Student: The target is a DUF2171 domain-containing protein from Haloarculaceae: MHSEFSDLHRGKPIVTYDGHTIGTVQEVRSDRATVERTDDHDSLTDEIKEMLGWDDEDQTHELRREDVDRYEDEKIHIRRS

The starting minibinder is: PPLTPAERALQKARVARFIAGLQRLFARIRAKLRGPGGMSADDRRQYRHILNRQLERYRKVMRKYRRVINRRFRRALNRLRRQILYYRRLLRQ

Tutor: The structures and every effect on binding are computed predictions, not measurements.

Student: The binder's Tyr65, on helix 2, hydrogen-bonds to the target's Glu57. Would you expect Y65H to destabilise the complex?

Tutor: No, it is likely stabilised, and this mutant becomes the parent sequence. His65 only grazes Glu57, while the binder gains a salt bridge from Arg14 to target Asp56 and loses one from Arg57 to target Asp55. These contacts don't clearly explain the gain.

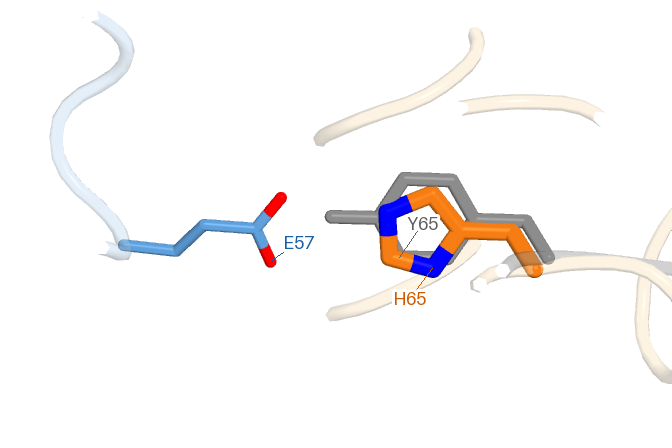
Y65H beside target Glu57, with the old side chain gray, the new one orange and the target's residues blue. The close-ups each come from a single predicted structure, whose polar contacts are dashed; only those that persist from model to model count as bonds in the text.

Student: Binder Arg14, on helix 1, forms salt bridges with target Asp56 and Glu57, while Tyr47, on helix 2, rests against target Met51 and Ser81. After R14I with Y47H, does binding go down?

Tutor: Yes, predicted binding falls sharply, and no reliable bound arrangement emerges. Isoleucine cannot pair with acidic residues, but either replacement could be responsible.

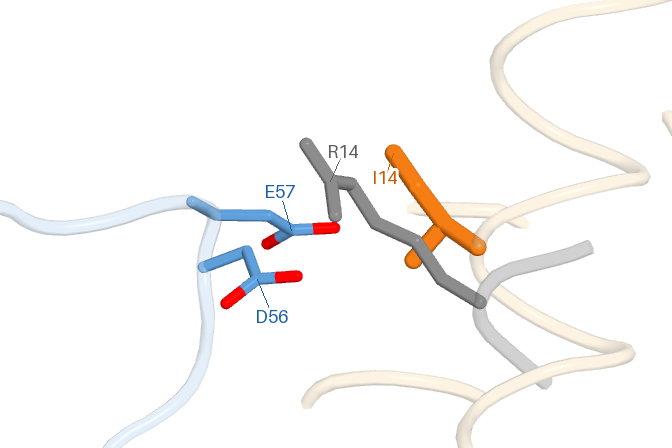
R14I with target Asp56 and Glu57.

Student: Does R14Q alone, at that same arginine, make a better binder?

Tutor: No, a far worse one is predicted, again with uncertain placement on the target. Glutamine is polar but neutral, so this acidic loop probably needs arginine's charge and reach.

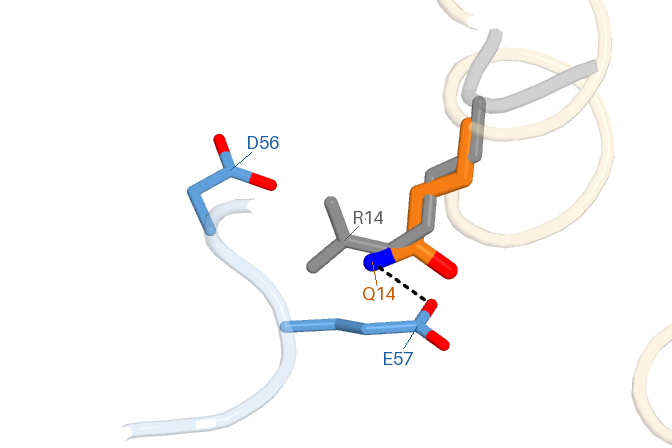
R14Q with target Asp56 and Glu57.

Student: Binder Gln46, on helix 2, lies against target Arg79 and hydrogen-bonds to the backbone of Arg80. Is binding gained or reduced with Q46Y?

Tutor: Gained, by prediction, so Tyr46 joins the parent sequence. It contacts target Met51, Arg79 and Ser81, and binder Arg53 adds a hydrogen bond to the backbone of target Glu62. The broad ring plausibly covers methionine and the flat end of arginine better than glutamine does.

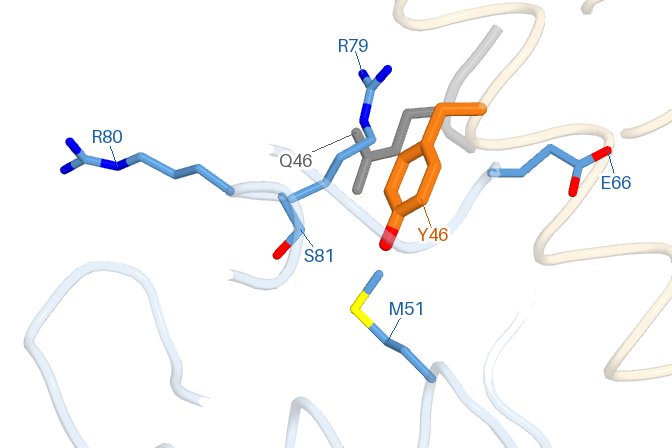
Q46Y with target Met51, Arg79, Arg80 and Ser81.

Student: Alongside that tyrosine, binder Tyr47 also touches target Met51. Is binding lower or higher after Y46D with Y47F?

Tutor: Lower, in the prediction. Asp46 forms a salt bridge with target Arg79, but binder Asp42 loses its own, and Phe47 only brushes target Ser81. Neither new residue covers Met51, which may be the cost, though their effects can't be separated.

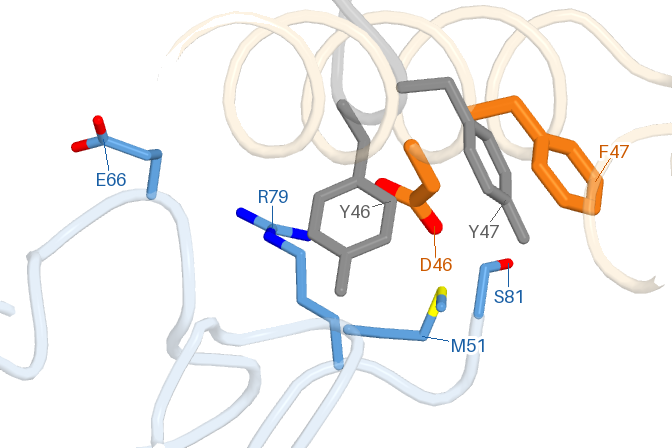
Y46D and Y47F with target Met51, Arg79 and Ser81.

Student: Would you expect Y46L, replacing the ring on target Met51, Arg79 and Ser81, to destabilise the complex?

Tutor: Yes, it is likely much less stable. Leu46 hardly reaches target Arg79, Arg80 and Ser81, and binder Asp42 again loses its salt bridge. Hydrophobicity alone seems insufficient without tyrosine's length and flat face.

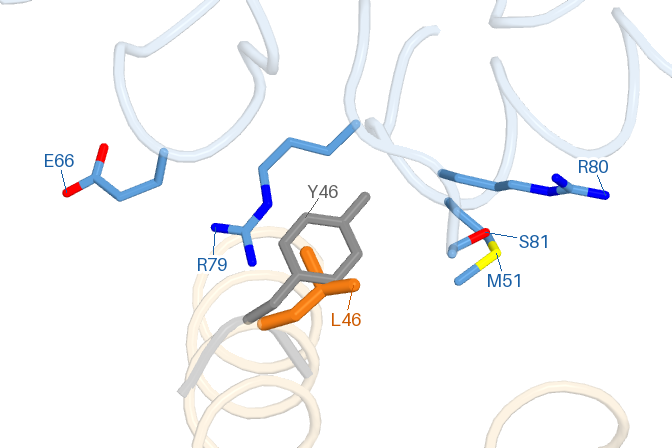
Y46L with target Met51, Arg79, Arg80 and Ser81.

Student: Binder Arg53, on helix 2, hydrogen-bonds to the target backbone at Leu52 and Glu62 and pairs with Asp67, but sits near the target's positive Arg64. After R53Q, does binding go down?

Tutor: Yes, it is predicted to drop. Gln53 keeps only the Leu52 hydrogen bond. Arginine's salt bridge and longer reach apparently outweigh any repulsion from Arg64.

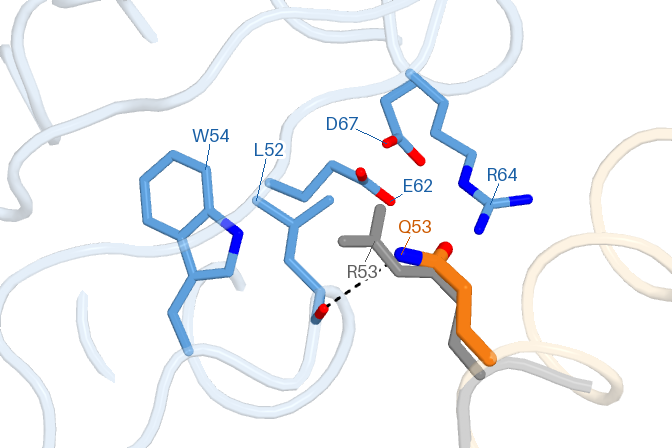
R53Q with target Leu52, Glu62, Arg64 and Asp67.

Student: Binder Arg17, on helix 1, has a salt bridge to target Asp56. Does R17L make a better binder?

Tutor: No, the prediction is far worse. The binder docks differently, and Leu17 finds no lasting contact. The lost charge pair may help hold helix 1 in position.

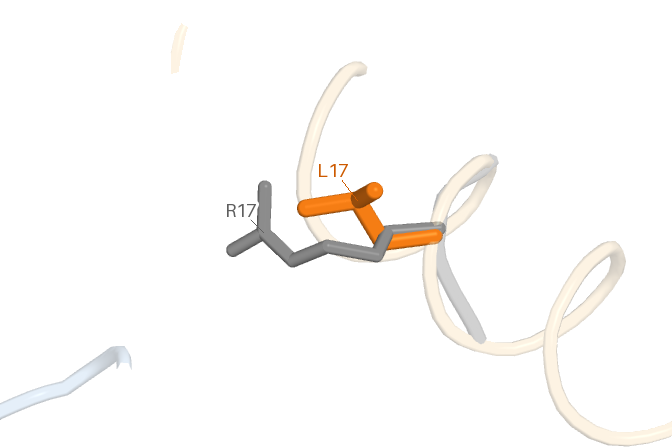
R17L, with the old binder laid onto the new pose and no target residue close enough to draw.

Student: Is binding gained or reduced if R17I replaces that partner of Asp56 instead?

Tutor: Greatly reduced, as modelled. The binder again shifts, with Ile17 just skimming target Glu47. Both hydrophobic replacements fare alike, suggesting that losing arginine matters more than how its substitute branches.

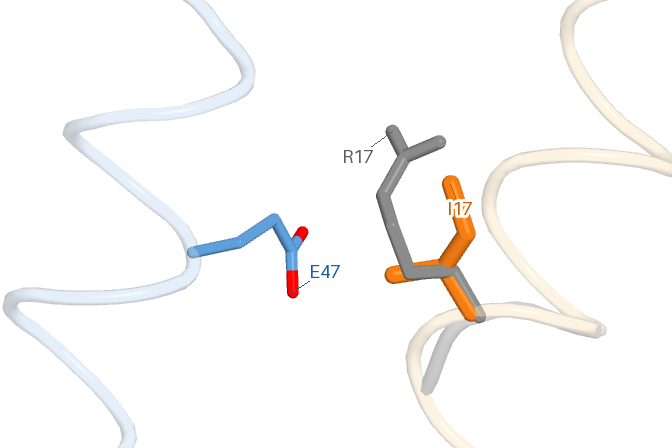
R17I near target Glu47, with the old binder laid onto the new pose.

Student: Binder Gln54, on helix 2, hydrogen-bonds to the backbone of target Met51. Is binding lower or higher after Q54L?

Tutor: Predicted binding is much lower. Leu54 makes only glancing contact with target Glu50 and Met51, and binder Arg57 loses its hydrogen bond to the Glu50 backbone. Leucine's side chain cannot donate a hydrogen bond, which probably leaves the target backbone unsatisfied.

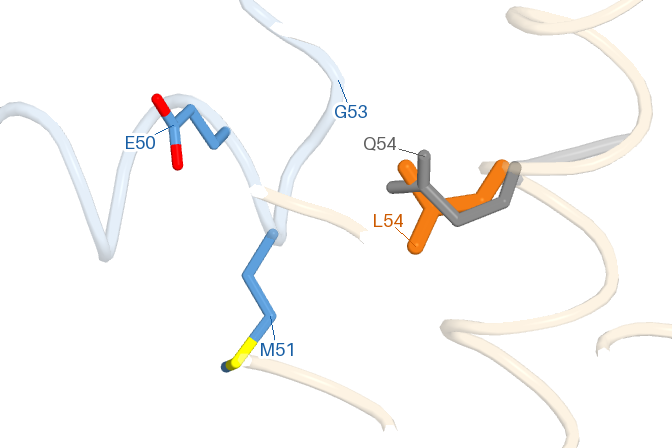
Q54L with target Glu50, Met51 and Gly53.

Student: On helix 2, binder Asp43 pairs with target Arg79, and Tyr47 lies on target Met51. Would you expect D43S with Y47W to destabilise the complex?

Tutor: No, it is likely stabilised, and both enter the parent sequence. Ser43 has no persistent contact, while Trp47 spans target Met51 and Ser81. Binder Arg28 and Arg57 gain salt bridges to target Glu50 and Asp55, respectively. The larger ring may fill this patch better, but neither replacement can be credited alone.

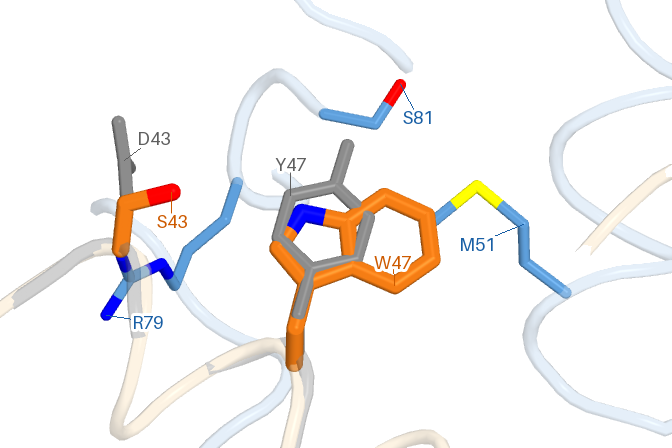
Y47W and D43S with target Met51, Arg79 and Ser81.

Student: Binder His49, on helix 2, touches target Arg64 and Glu66 and hydrogen-bonds to Asp67, while Gln54 holds the Met51 backbone. After H49N with Q54L, does binding go down?

Tutor: Yes, a decrease is predicted. Asn49 hydrogen-bonds to target Glu66 instead, and Leu54 scarcely meets Glu50. The missing backbone bond may again matter. The drop is milder than for Q54L alone, but the parent sequence differs, so that doesn't show Asn49 helps.

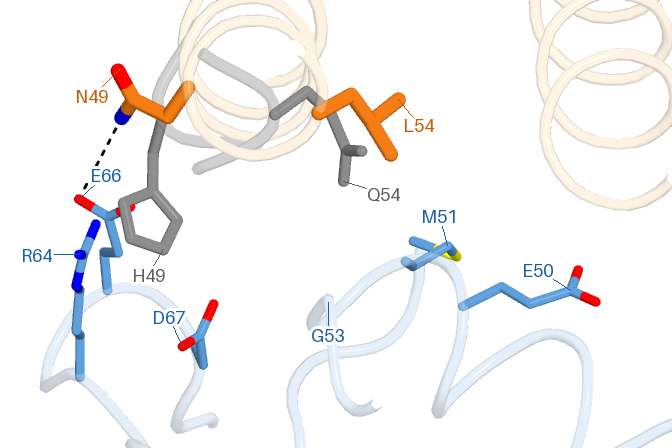
H49N and Q54L with target Glu50, Met51, Arg64, Glu66 and Asp67.

Student: With Trp47 beside it, binder Tyr46 sits on target Met51 and Arg79. Does Y46D alone make a better binder?

Tutor: No, it is expected to be much worse. Asp46 only grazes target Arg79 and Ser81, and binder Asp42 loses its bridge to Arg79. As with leucine, the missing ring is the likely cause, and an opposite charge near Arg79 doesn't compensate.

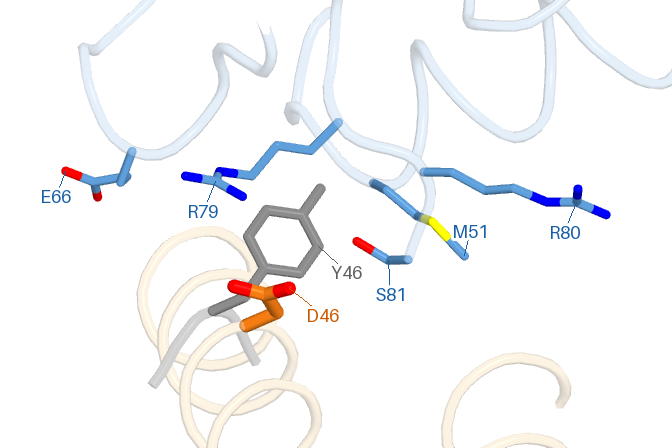
Y46D with target Met51, Arg79 and Ser81.

Student: Binder Arg24, on helix 1, pairs with target Glu50, and Arg53 still holds target Asp67 and the Leu52 and Glu62 backbones. Is binding gained or reduced with R24E plus R53K?

Tutor: Reduced, the prediction says. Glu24 makes no stable contact, perhaps because Glu50 repels it. Lys53 retains Leu52 and Asp67 but, like glutamine, misses Glu62. Several other salt bridges also disappear, and either replacement could contribute.

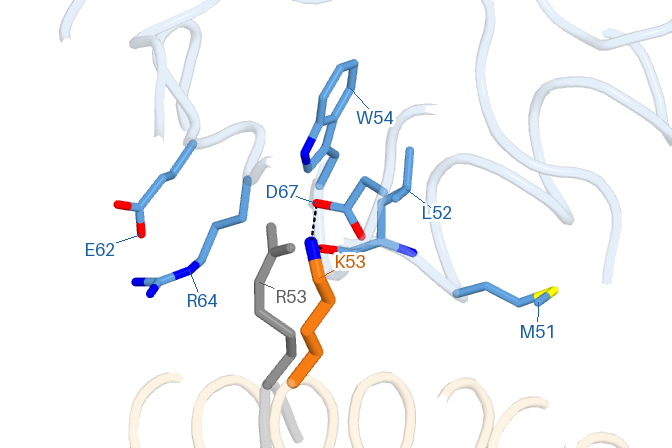
R53K with target Leu52, Glu62 and Asp67.

Student: Binder Phe18, on helix 1, has no consistent contact with the target. Is binding lower or higher after F18A?

Tutor: Higher, as computed, so Ala18 joins the parent sequence. It doesn't engage the target either. Binder Arg28 trades its bridge to target Glu50 for a hydrogen bond to Ser81, and binder Lys60 pairs with target Asp55. Removing bulk might let the helices settle differently, but the contacts don't establish that.

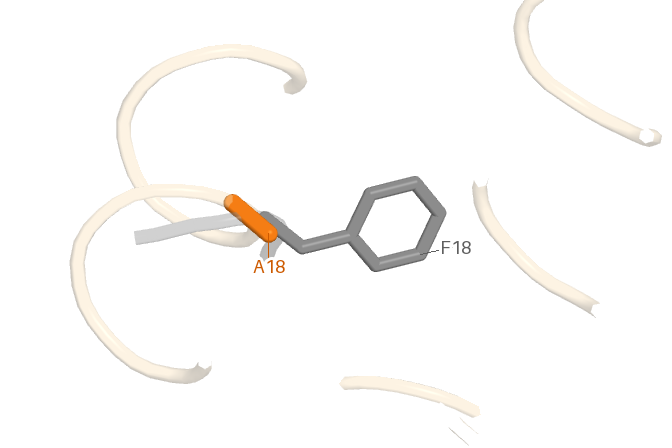
F18A, with no target residue close enough to draw.

Student: Binder Arg28, on helix 1, pairs with target Glu47 and hydrogen-bonds to Ser81, while Asp42, on helix 2, pairs with target Arg79. Would you expect R28G with D42M to destabilise the complex?

Tutor: Yes, it is likely strongly destabilised. Neither new residue stays in contact, and binder Lys32 loses its hydrogen bond to the Ser81 backbone. The lost charge pairs probably matter, and glycine may loosen the helix, but each replacement's share is unknown.

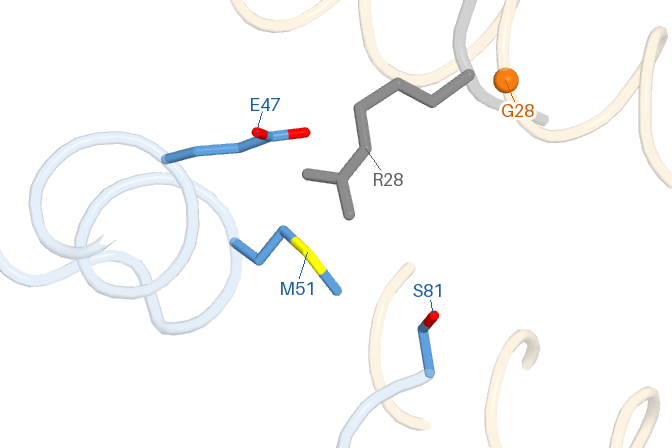
R28G with target Glu47, Met51 and Ser81.

Student: Which design comes out best overall?

Tutor: The one carrying F18A, D43S, Q46Y, Y47W and Y65H. Its interface is confidently modelled, and it is predicted to bind far better than the starting design: PPLTPAERALQKARVARAIAGLQRLFARIRAKLRGPGGMSADSRRYWRHILNRQLERYRKVMRKHRRVINRRFRRALNRLRRQILYYRRLLRQ

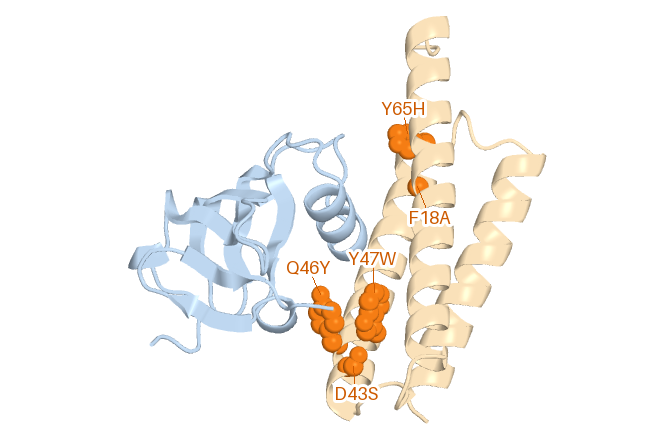
The whole final complex, with the target pale blue, the binder pale orange and side chains that differ from the start as orange spheres.

Student: What does this target want from a binder?

Tutor: The predictions favor aromatic rings over the target's Met51, Arg79 and Ser81, especially tyrosine at binder position 46, with tryptophan at 47 supported only alongside Ser43. They favor arginines at 14 and 17, facing the target's acidic Asp56 and Glu57. Along helix 2, they favor Arg53 reaching target Asp67 and nearby backbone, and Gln54 hydrogen-bonding to the Met51 backbone.

Binder Arg24, Arg28, Asp42 and His49 look worth keeping, though each changes only alongside another replacement. Ala18 and His65 are favored for less clear reasons. The predictions argue against neutral replacements at 14, 17 and 53, leucine at 54, and trading the ring at 46 for leucine or aspartate.